# A nanobody on the surface of chorismate mutase

The surface this nanobody covers is a run of helices and short loops on chorismate mutase from Pseudomonadota. It offers exposed phenylalanines and neighbouring prolines, set among charged side chains. Every structure here comes from a model, and every effect on binding is predicted rather than measured.

The target sequence: MPKAVKCNSLQDVRDNIDRLDAVIVPLLAERIQYVLQAAQFKETRGDVRIPPRIEFIVDRVRSFAQEEGMDPDMAESIYRHIMEESIAREEVRWDVINED

The starting nanobody: QVQLVETGGGLVQPGGSLRLSCTASGFTSIDLAMYWVRQAPGKGLEWLSGIIVEKNHISYARSVKGRFTISRDNAKNTLYLQMNSLQPDDTAVYFCVKTTQNPTTLLERLYWGQGTQVTVSS

In silico complex, binder last:
């Protein structure tokens, strides 16, 4: 079921998109903070990337997309980018934690 | 000494089947995940299938879904990959990978097997 309201102008559409972006970005910011905390629990830099965990998240977000009427392929594509950015930053964090 | 040993590779004709085994020994840590990756000649690593142990969650790469089946025998400490309808593009070295957690330090670590060659050729 779409949660969007009917818009009567392009301005109405843009106002609603702008409102949603203001919610999405803080959620992504919180998500990345937890990702950075994971670095302390990895013995090696290579341990940061865990393909079964990546694929578990993909399966979950595809399921969430189906429940919301969103294209699951779209949700997967977005989340794979989120995870690549997350892994890269966790690797950097791991390097900082494990430098002399 | 922890060790992962893959067996079951070999030469098979297109359309054939193989079953790979990966036997783990020497591990005293907690198993978090076990999975298969492969490396075709001149290519990078490609993840194929894996199990997240705690959640009992199995997943497959799109390239192998419907043809490959992952399974596990906990009594034998063995992970399996049943590969059906093999194609020449499946030719690669196949690796078993395990992610573990040290129960005292909570640190996680990956271990790799040495790999087993699969060749699909007529």
């Amino acid at each position: 079921m779409p949660k969007a309201v009917k818009c009567n102008s392009l301005q109405d559409v843009r106002d609603n998109i702008d409102r949603l972006d203001a919610v999405i970005v803080p959620l992504l910011a919180e998500r990345i903070q937890y990702v950075l905390q994971a670095a302390q629990f990895k013995e090696t830099r290579g341990d940061v990337r865990i393909p079964p965990r990546i694929e578990f998240i993909v399966d979950r977000v595809r399921s969430f997309a189906q429940e919301e009427g969103m294209d699951p392929d779209m949700a997967e594509s977005i989340y794979r980018h989120i995870m690549e950015e997350s892994i890269a930053r966790e690797e950097v964090r791991w390097d900082v934690i494990n430098e002399d | 000494q922890v060790q992962l040993v893959e067996t079951g590779g070999g030469l098979v004709q297109p359309g054939g089947s193989l079953r790979l085994s990966c036997t783990a020994s020497g591990f005293t840590s907690i198993d978090l995940a076990m999975y298969w990756v492969r490396q075709a000649p001149g290519k990078g690593l490609e993840w194929l299938s894996g199990i997240i142990v705690e959640k009992n969650h199995i997943s497959y790469a799109r390239s192998v879904k419907g043809r490959f089946t992952i399974s596990r025998d906990n009594a034998k400490n063995t992970l399996y990959l049943q590969m059906n309808s093999l194609q020449p593009d499946d030719t690669a070295v196949y690796f078993c990978v395990k992610t573990t957690q040290n129960p005292t330090t909570l640190l996680e670590r990956l271990y790799w097997g040495q790999g087993t060659q699969v060749t699909v050729s007529s």

Numbering runs sequentially along each chain, without an antibody scheme. Of the binder's variable loops, CDR1 rests on the target's Pro51 and Pro52, CDR2 reaches Pro52, Phe56 and Asp59, and CDR3 lies along Phe41, Glu43 and Asp47. Each trial modifies the current lead, initially this starting design, and is compared with it.

## CDR3 beside the target's Phe41

Binder Leu107 lies against the target's Phe41 and Glu43, and binder Arg109 forms a salt bridge with that glutamate. Is L107D+R109N expected to increase affinity? No, a decrease is expected. The variant cannot be placed reliably, but removing a positive charge and adding a negative one beside Glu43 plausibly turns attraction into repulsion.

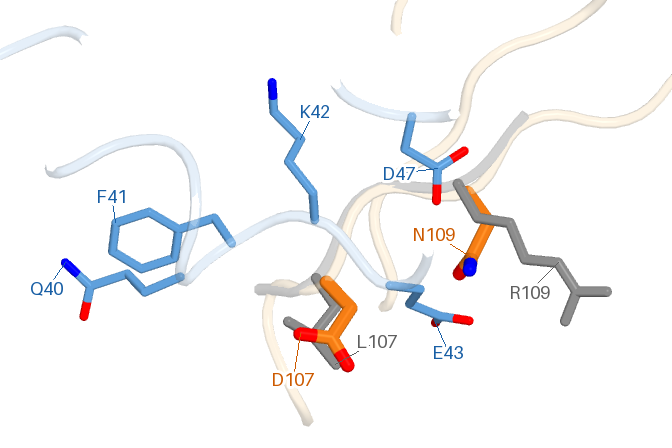
L107D+R109N laid onto the earlier pose, with old side chains gray, new ones orange, and target residues including Phe41 and Glu43 blue. Throughout, dashed lines are the polar contacts of just the one model drawn; the text goes by what most predictions agree on, which may be fewer bonds.

Binder Tyr35 covers the target's Pro51 and Pro52, Leu107 meets Phe41 and Glu43, and Leu110 touches Asp47 and hydrogen-bonds to it through its backbone. How does Y35I+L107R+L110I rate as a change to predicted binding? Harmful, most likely. No dependable pose emerges. Losing an aromatic ring, a good partner for proline, may contribute.

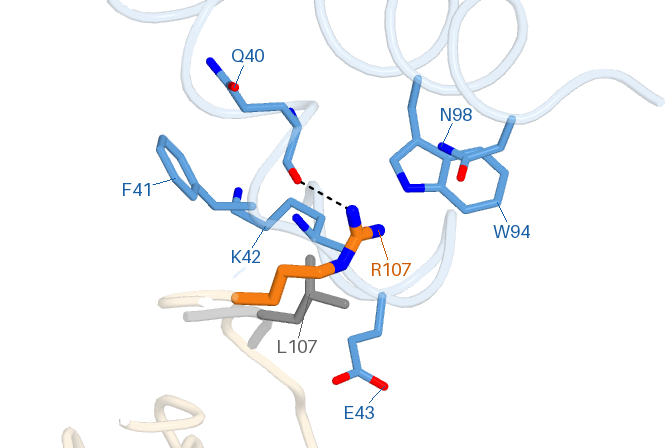
L107R near the target's Phe41, Lys42 and Glu43.

Binder Glu108 pairs its backbone with that of the target's Phe41 and Glu43. With E108I, is modelled binding tightened or loosened? Loosened, by the look of it. Backbone hydrogen bonds need no particular side chain, and the new geometry is uncertain, so the contacts leave this loss unexplained.

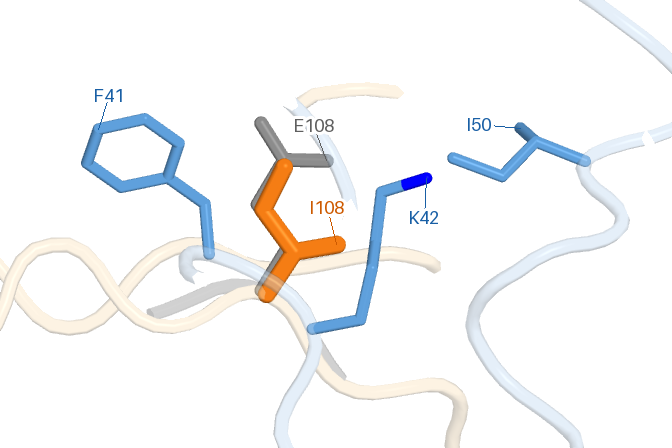
E108I with the target's Phe41, Lys42 and Ile50.

Binder Leu106 and Leu107 both lean on the target's Phe41, next to the backbone pairing made by Glu108. Is L106I+L107I+E108R expected to raise affinity? No, it is predicted to fall. There is no trustworthy structure to inspect. Isoleucine branches closer to the backbone than leucine and may fit differently, while arginine could be repelled by the target's Lys42.

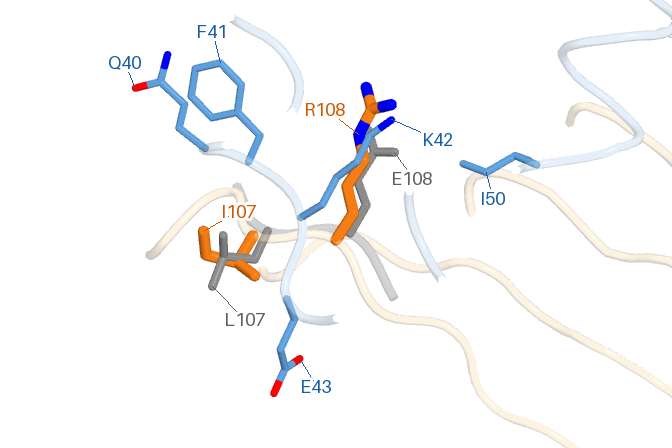
L107I and E108R beside the target's Phe41, Lys42 and Glu43.

## CDR2 and CDR1 around the target's Phe56 and Pro52

Binder Lys55 rests against the target's Phe56. How does K55Y rate for predicted binding? Neutral, most likely, so the current lead keeps lysine. Tyrosine touches the same ring, suggesting that an aromatic face adds little to what lysine's hydrocarbon stem already supplies.

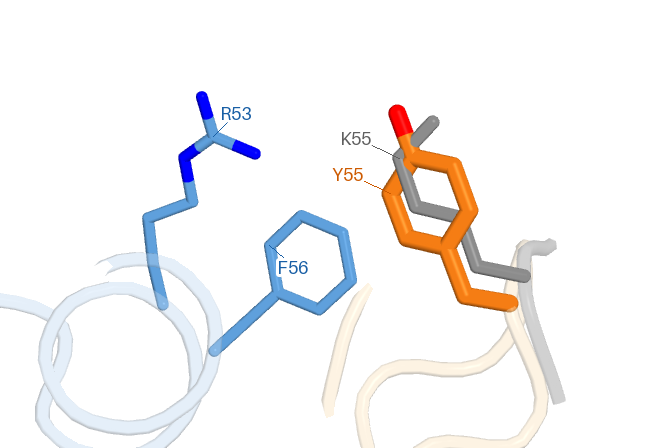
K55Y with the target's Arg53 and Phe56.

Binder Ile58 only grazes the target's Asp59, and binder Ser59 brushes both Glu55 and Asp59. Does I58K+S59D tighten or loosen binding? The prediction is that it loosens. The binder's placement is unresolved, though a new carboxylate near those acidic residues is a plausible liability. The lysine could also share the blame.

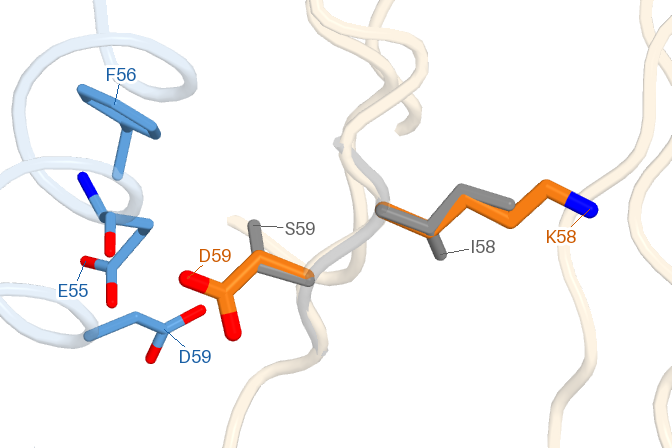
I58K+S59D laid onto the earlier pose, by the target's Glu55, Phe56 and Asp59.

Binder His57 touches the target's Phe56 and hydrogen-bonds to Asp59, while Leu107 in CDR3 contacts Phe41 and Glu43. Should we expect higher affinity from H57T+L107K? No, lower affinity is expected. Threonine may be too short to do the histidine's job, but without a reliable pose, and with both sites changed, that remains a guess.

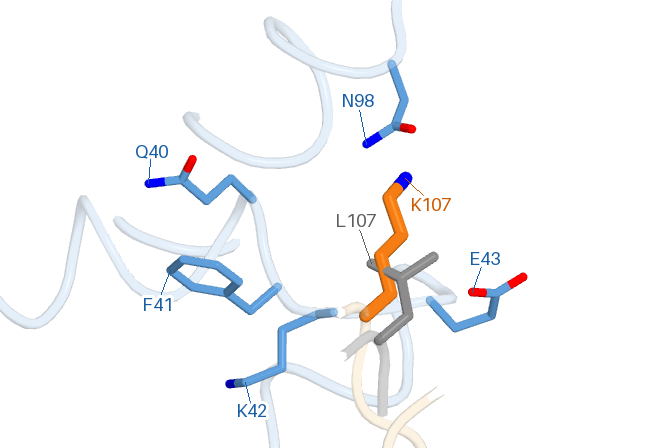
L107K near the target's Phe41, Lys42 and Glu43.

Binder Ala33 sits against the target's Pro52. How does A33M rate as a change to computed binding? Probably neutral, and alanine stays. The model cannot settle on a pose, so it is unclear how the longer side chain is accommodated.

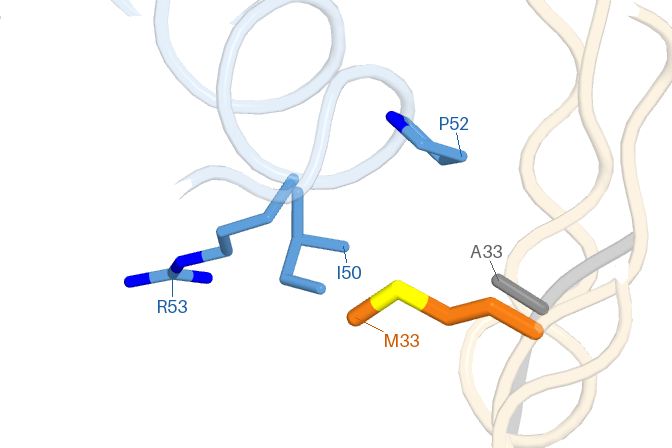
A33M with the target's Ile50, Pro52 and Arg53.

## The CDR3 backbone and the CDR2 face

Binder Glu108 holds the target's Phe41 and Glu43 through main-chain hydrogen bonds. With E108S, is predicted binding tightened or loosened? Tightened, by the look of it, and this variant becomes the current lead. Serine keeps the pairing and adds a hydrogen bond from its side chain to the backbone of Phe41. A short hydroxyl-bearing residue can reach nearby main-chain atoms, which may explain the gain.

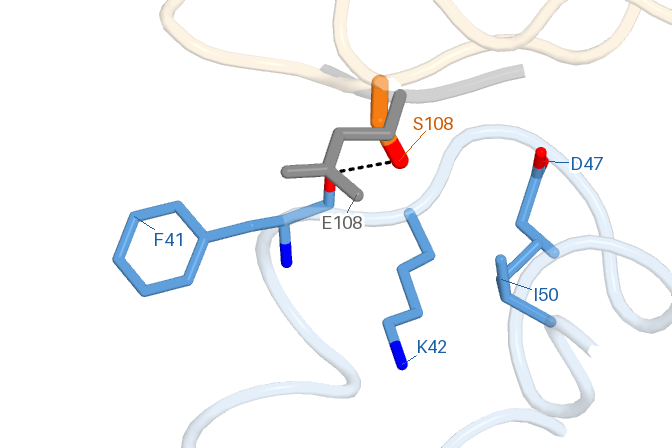
E108S with the target's Phe41, Lys42, Asp47 and Ile50.

In the current lead, Ile52 contacts the target's Pro52 and Arg53, Lys55 meets Phe56, and Leu106 only skims Phe41. Is I52E+K55R+L106V expected to increase affinity? No, a large decrease is expected. No pose can be trusted. One suspect is the glutamate, since pressing a charge against proline costs it water, but the other substitutions are not cleared.

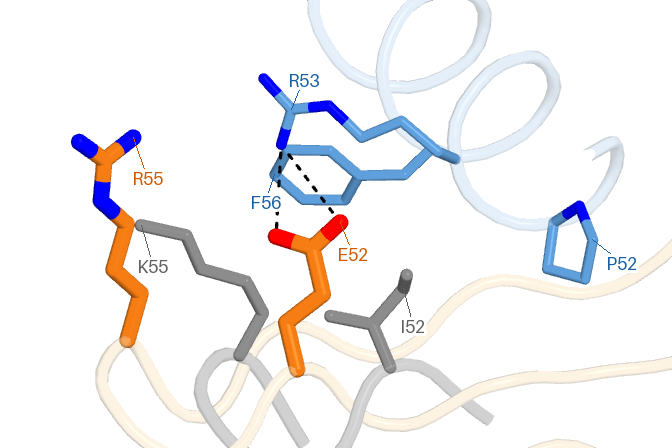
I52E and K55R by the target's Pro52, Arg53 and Phe56.

Binder Gly50 lies just within reach of the target's Pro52, and binder Ser59 now rests on Glu55. How does G50Q+S59N rate for modelled binding? Very harmful, most likely. The new contacts are uncertain, but both substitutions enlarge small residues facing the target, so crowding is a reasonable inference.

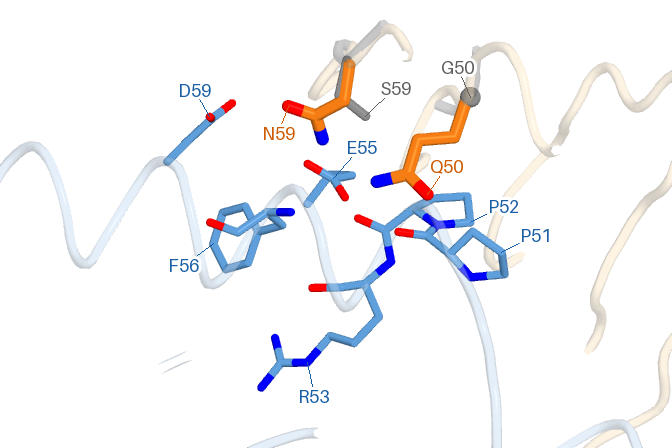
G50Q+S59N laid onto the earlier pose, near the target's Pro52, Glu55 and Asp59.

Binder Ile52 lies on the target's Pro52 and Arg53, and binder Arg109 makes its salt bridge with Glu43. Does I52L+R109K tighten or loosen binding? It is predicted to tighten it greatly, and both substitutions join the current lead. Leu52 keeps the old contacts and also reaches the target's Phe56, while Lys109 touches Glu43 without the salt bridge.

Nearby, binder Ser108 trades its side-chain bond to Phe41 for one to Asp47, and binder Leu110 gains packing and a backbone hydrogen bond with the target's Thr44. Leucine may fill the space between proline and phenylalanine better, although the CDR3 adjustments could matter too.

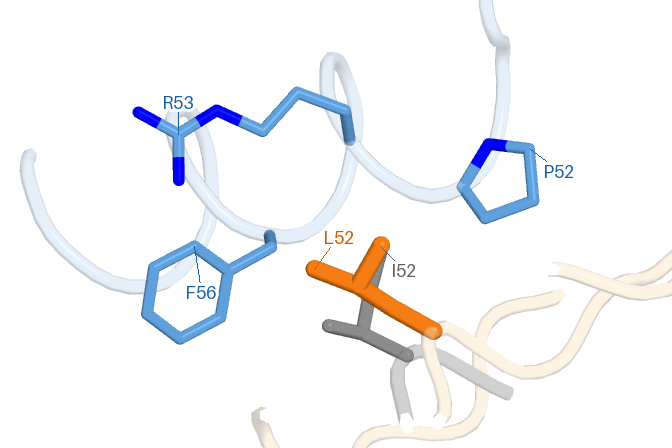
I52L with the target's Pro52, Arg53 and Phe56.

## From the target's Lys42 to Asp59

Binder Lys55 touches the target's Phe56, Ser108 bonds to Asp47, and Leu110 lies across Thr44, Gly46 and Asp47. Is K55E+S108I+L110T expected to improve affinity? No, little change is expected, and the current lead stands. Glu55 in the binder still meets Phe56, Ile108 keeps the backbone pairing and leans on the target's Lys42, and Thr110 bonds to Asp47 through both backbone and side chain. Binder Leu106 also regains its hold on Phe41. These gains may simply offset the lost serine bond and leucine packing.

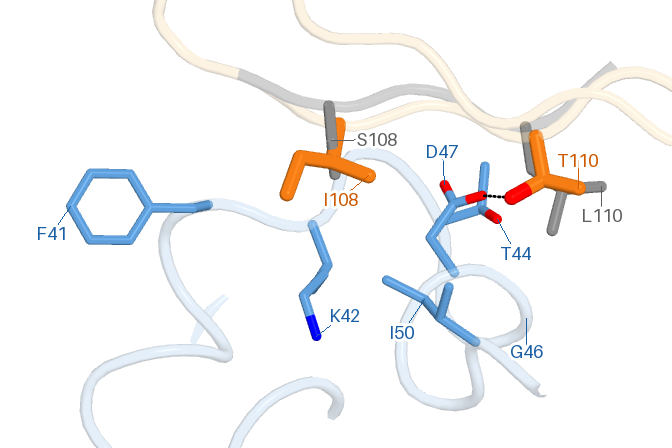
S108I and L110T near the target's Lys42, Thr44 and Asp47.

Binder His57 sits against the target's Phe56 and Asp59, hydrogen-bonding to the latter. How does H57K rate for predicted binding? Harmful, most likely. Lysine retains Phe56 but loses Asp59, and binder Leu110 no longer packs against Thr44. A positive charge near an aspartate apparently cannot replace a well-placed hydrogen bond.

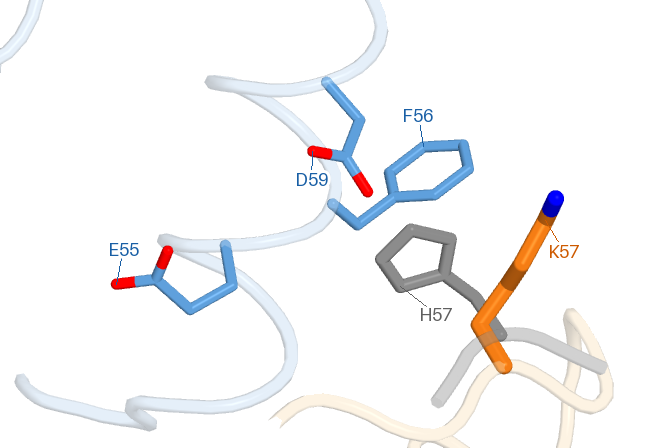
H57K with the target's Glu55, Phe56 and Asp59.

Binder Met34 has only glancing contact with the target's Pro52, Ser108 bonds to Asp47, and Leu110 covers Thr44, Gly46 and Asp47. With M34P+S108I+L110K, is computed binding tightened or loosened? Tightened, it appears, and all three substitutions enter the current lead.

Lys110 hydrogen-bonds to the backbone of the target's Gly46 and Arg49, lies against Ile50, and bonds to Asp47 through its own backbone. Ile108 keeps the main-chain pairing and meets the target's Lys42, Leu106 settles on Phe41, and Pro34 stays marginal. Lysine's long stem and amine tip suit a site offering both hydrocarbon and backbone carbonyls, making it a plausible contributor, though its effect is not isolated.

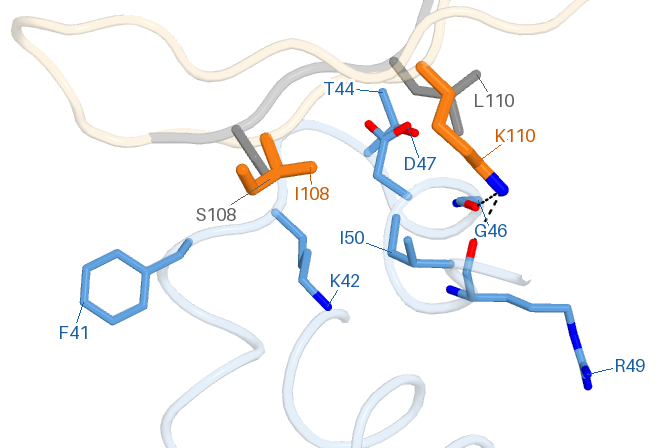
S108I and L110K among the target's Lys42, Gly46, Asp47, Arg49 and Ile50.

Binder Leu107 now rests on the target's Phe41. Is L107K expected to increase affinity? No, it is predicted to stay about the same, so leucine remains. Lysine touches Phe41, Lys42 and Glu43, but binder Ile108 loses its contact with Lys42, perhaps cancelling any benefit.

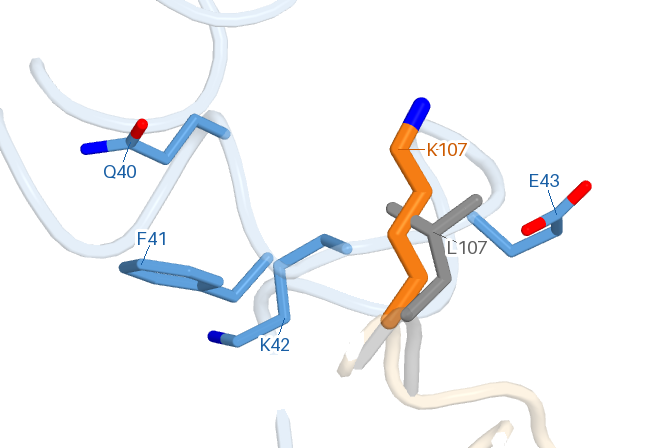
L107K alongside the target's Gln40, Phe41, Lys42 and Glu43.

## The whole interface

The best design of the series carries M34P+I52L+E108I+R109K+L110K, and its predicted binding is far better than that of the start.

Its sequence: QVQLVETGGGLVQPGGSLRLSCTASGFTSIDLAPYWVRQAPGKGLEWLSGILVEKNHISYARSVKGRFTISRDNAKNTLYLQMNSLQPDDTAVYFCVKTTQNPTTLLIKKYWGQGTQVTVSS

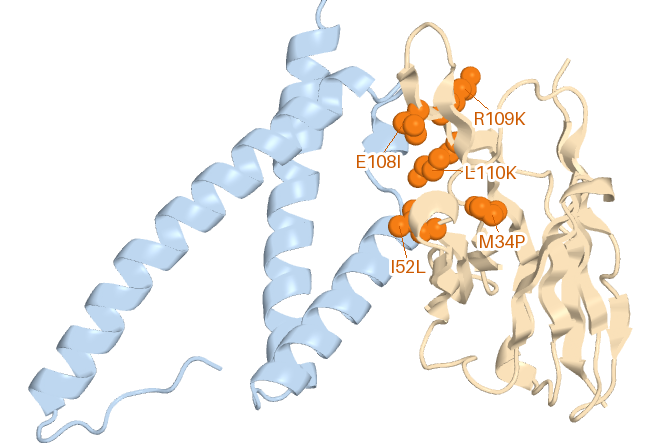
The final complex, with the target pale blue, the binder pale orange, and side chains that differ from the start as orange spheres.

This interface is modelled with confidence. Over the target's Pro51, Pro52 and Phe56, the predictions favor nonpolar and aromatic cover, supplied by binder Ala33, Tyr35, Trp47 and Leu52, with His57 bonding to the target's Asp59. Binder position 55 is permissive. Binder Arg62, never varied, forms salt bridges with the target's Asp73 and Glu76 despite lying near the target's own Arg62.

In CDR3, they favor backbone pairing with the target's Phe41 and Glu43, leucine at 106, and leucine or lysine at 107 to cover Phe41. They also favor a positive residue at 109, where lysine forms a salt bridge with Glu43 in the final model, and a lysine at 110 that reaches the target's backbone. Position 108 depends on context: serine helps the starting design and isoleucine hurts it, yet isoleucine is part of the best combination.

The predictions argue against replacing His57. More tentatively, since these substitutions come in groups, they discourage acidic residues at binder positions 52, 59 and 107, and larger side chains at 50 and 59.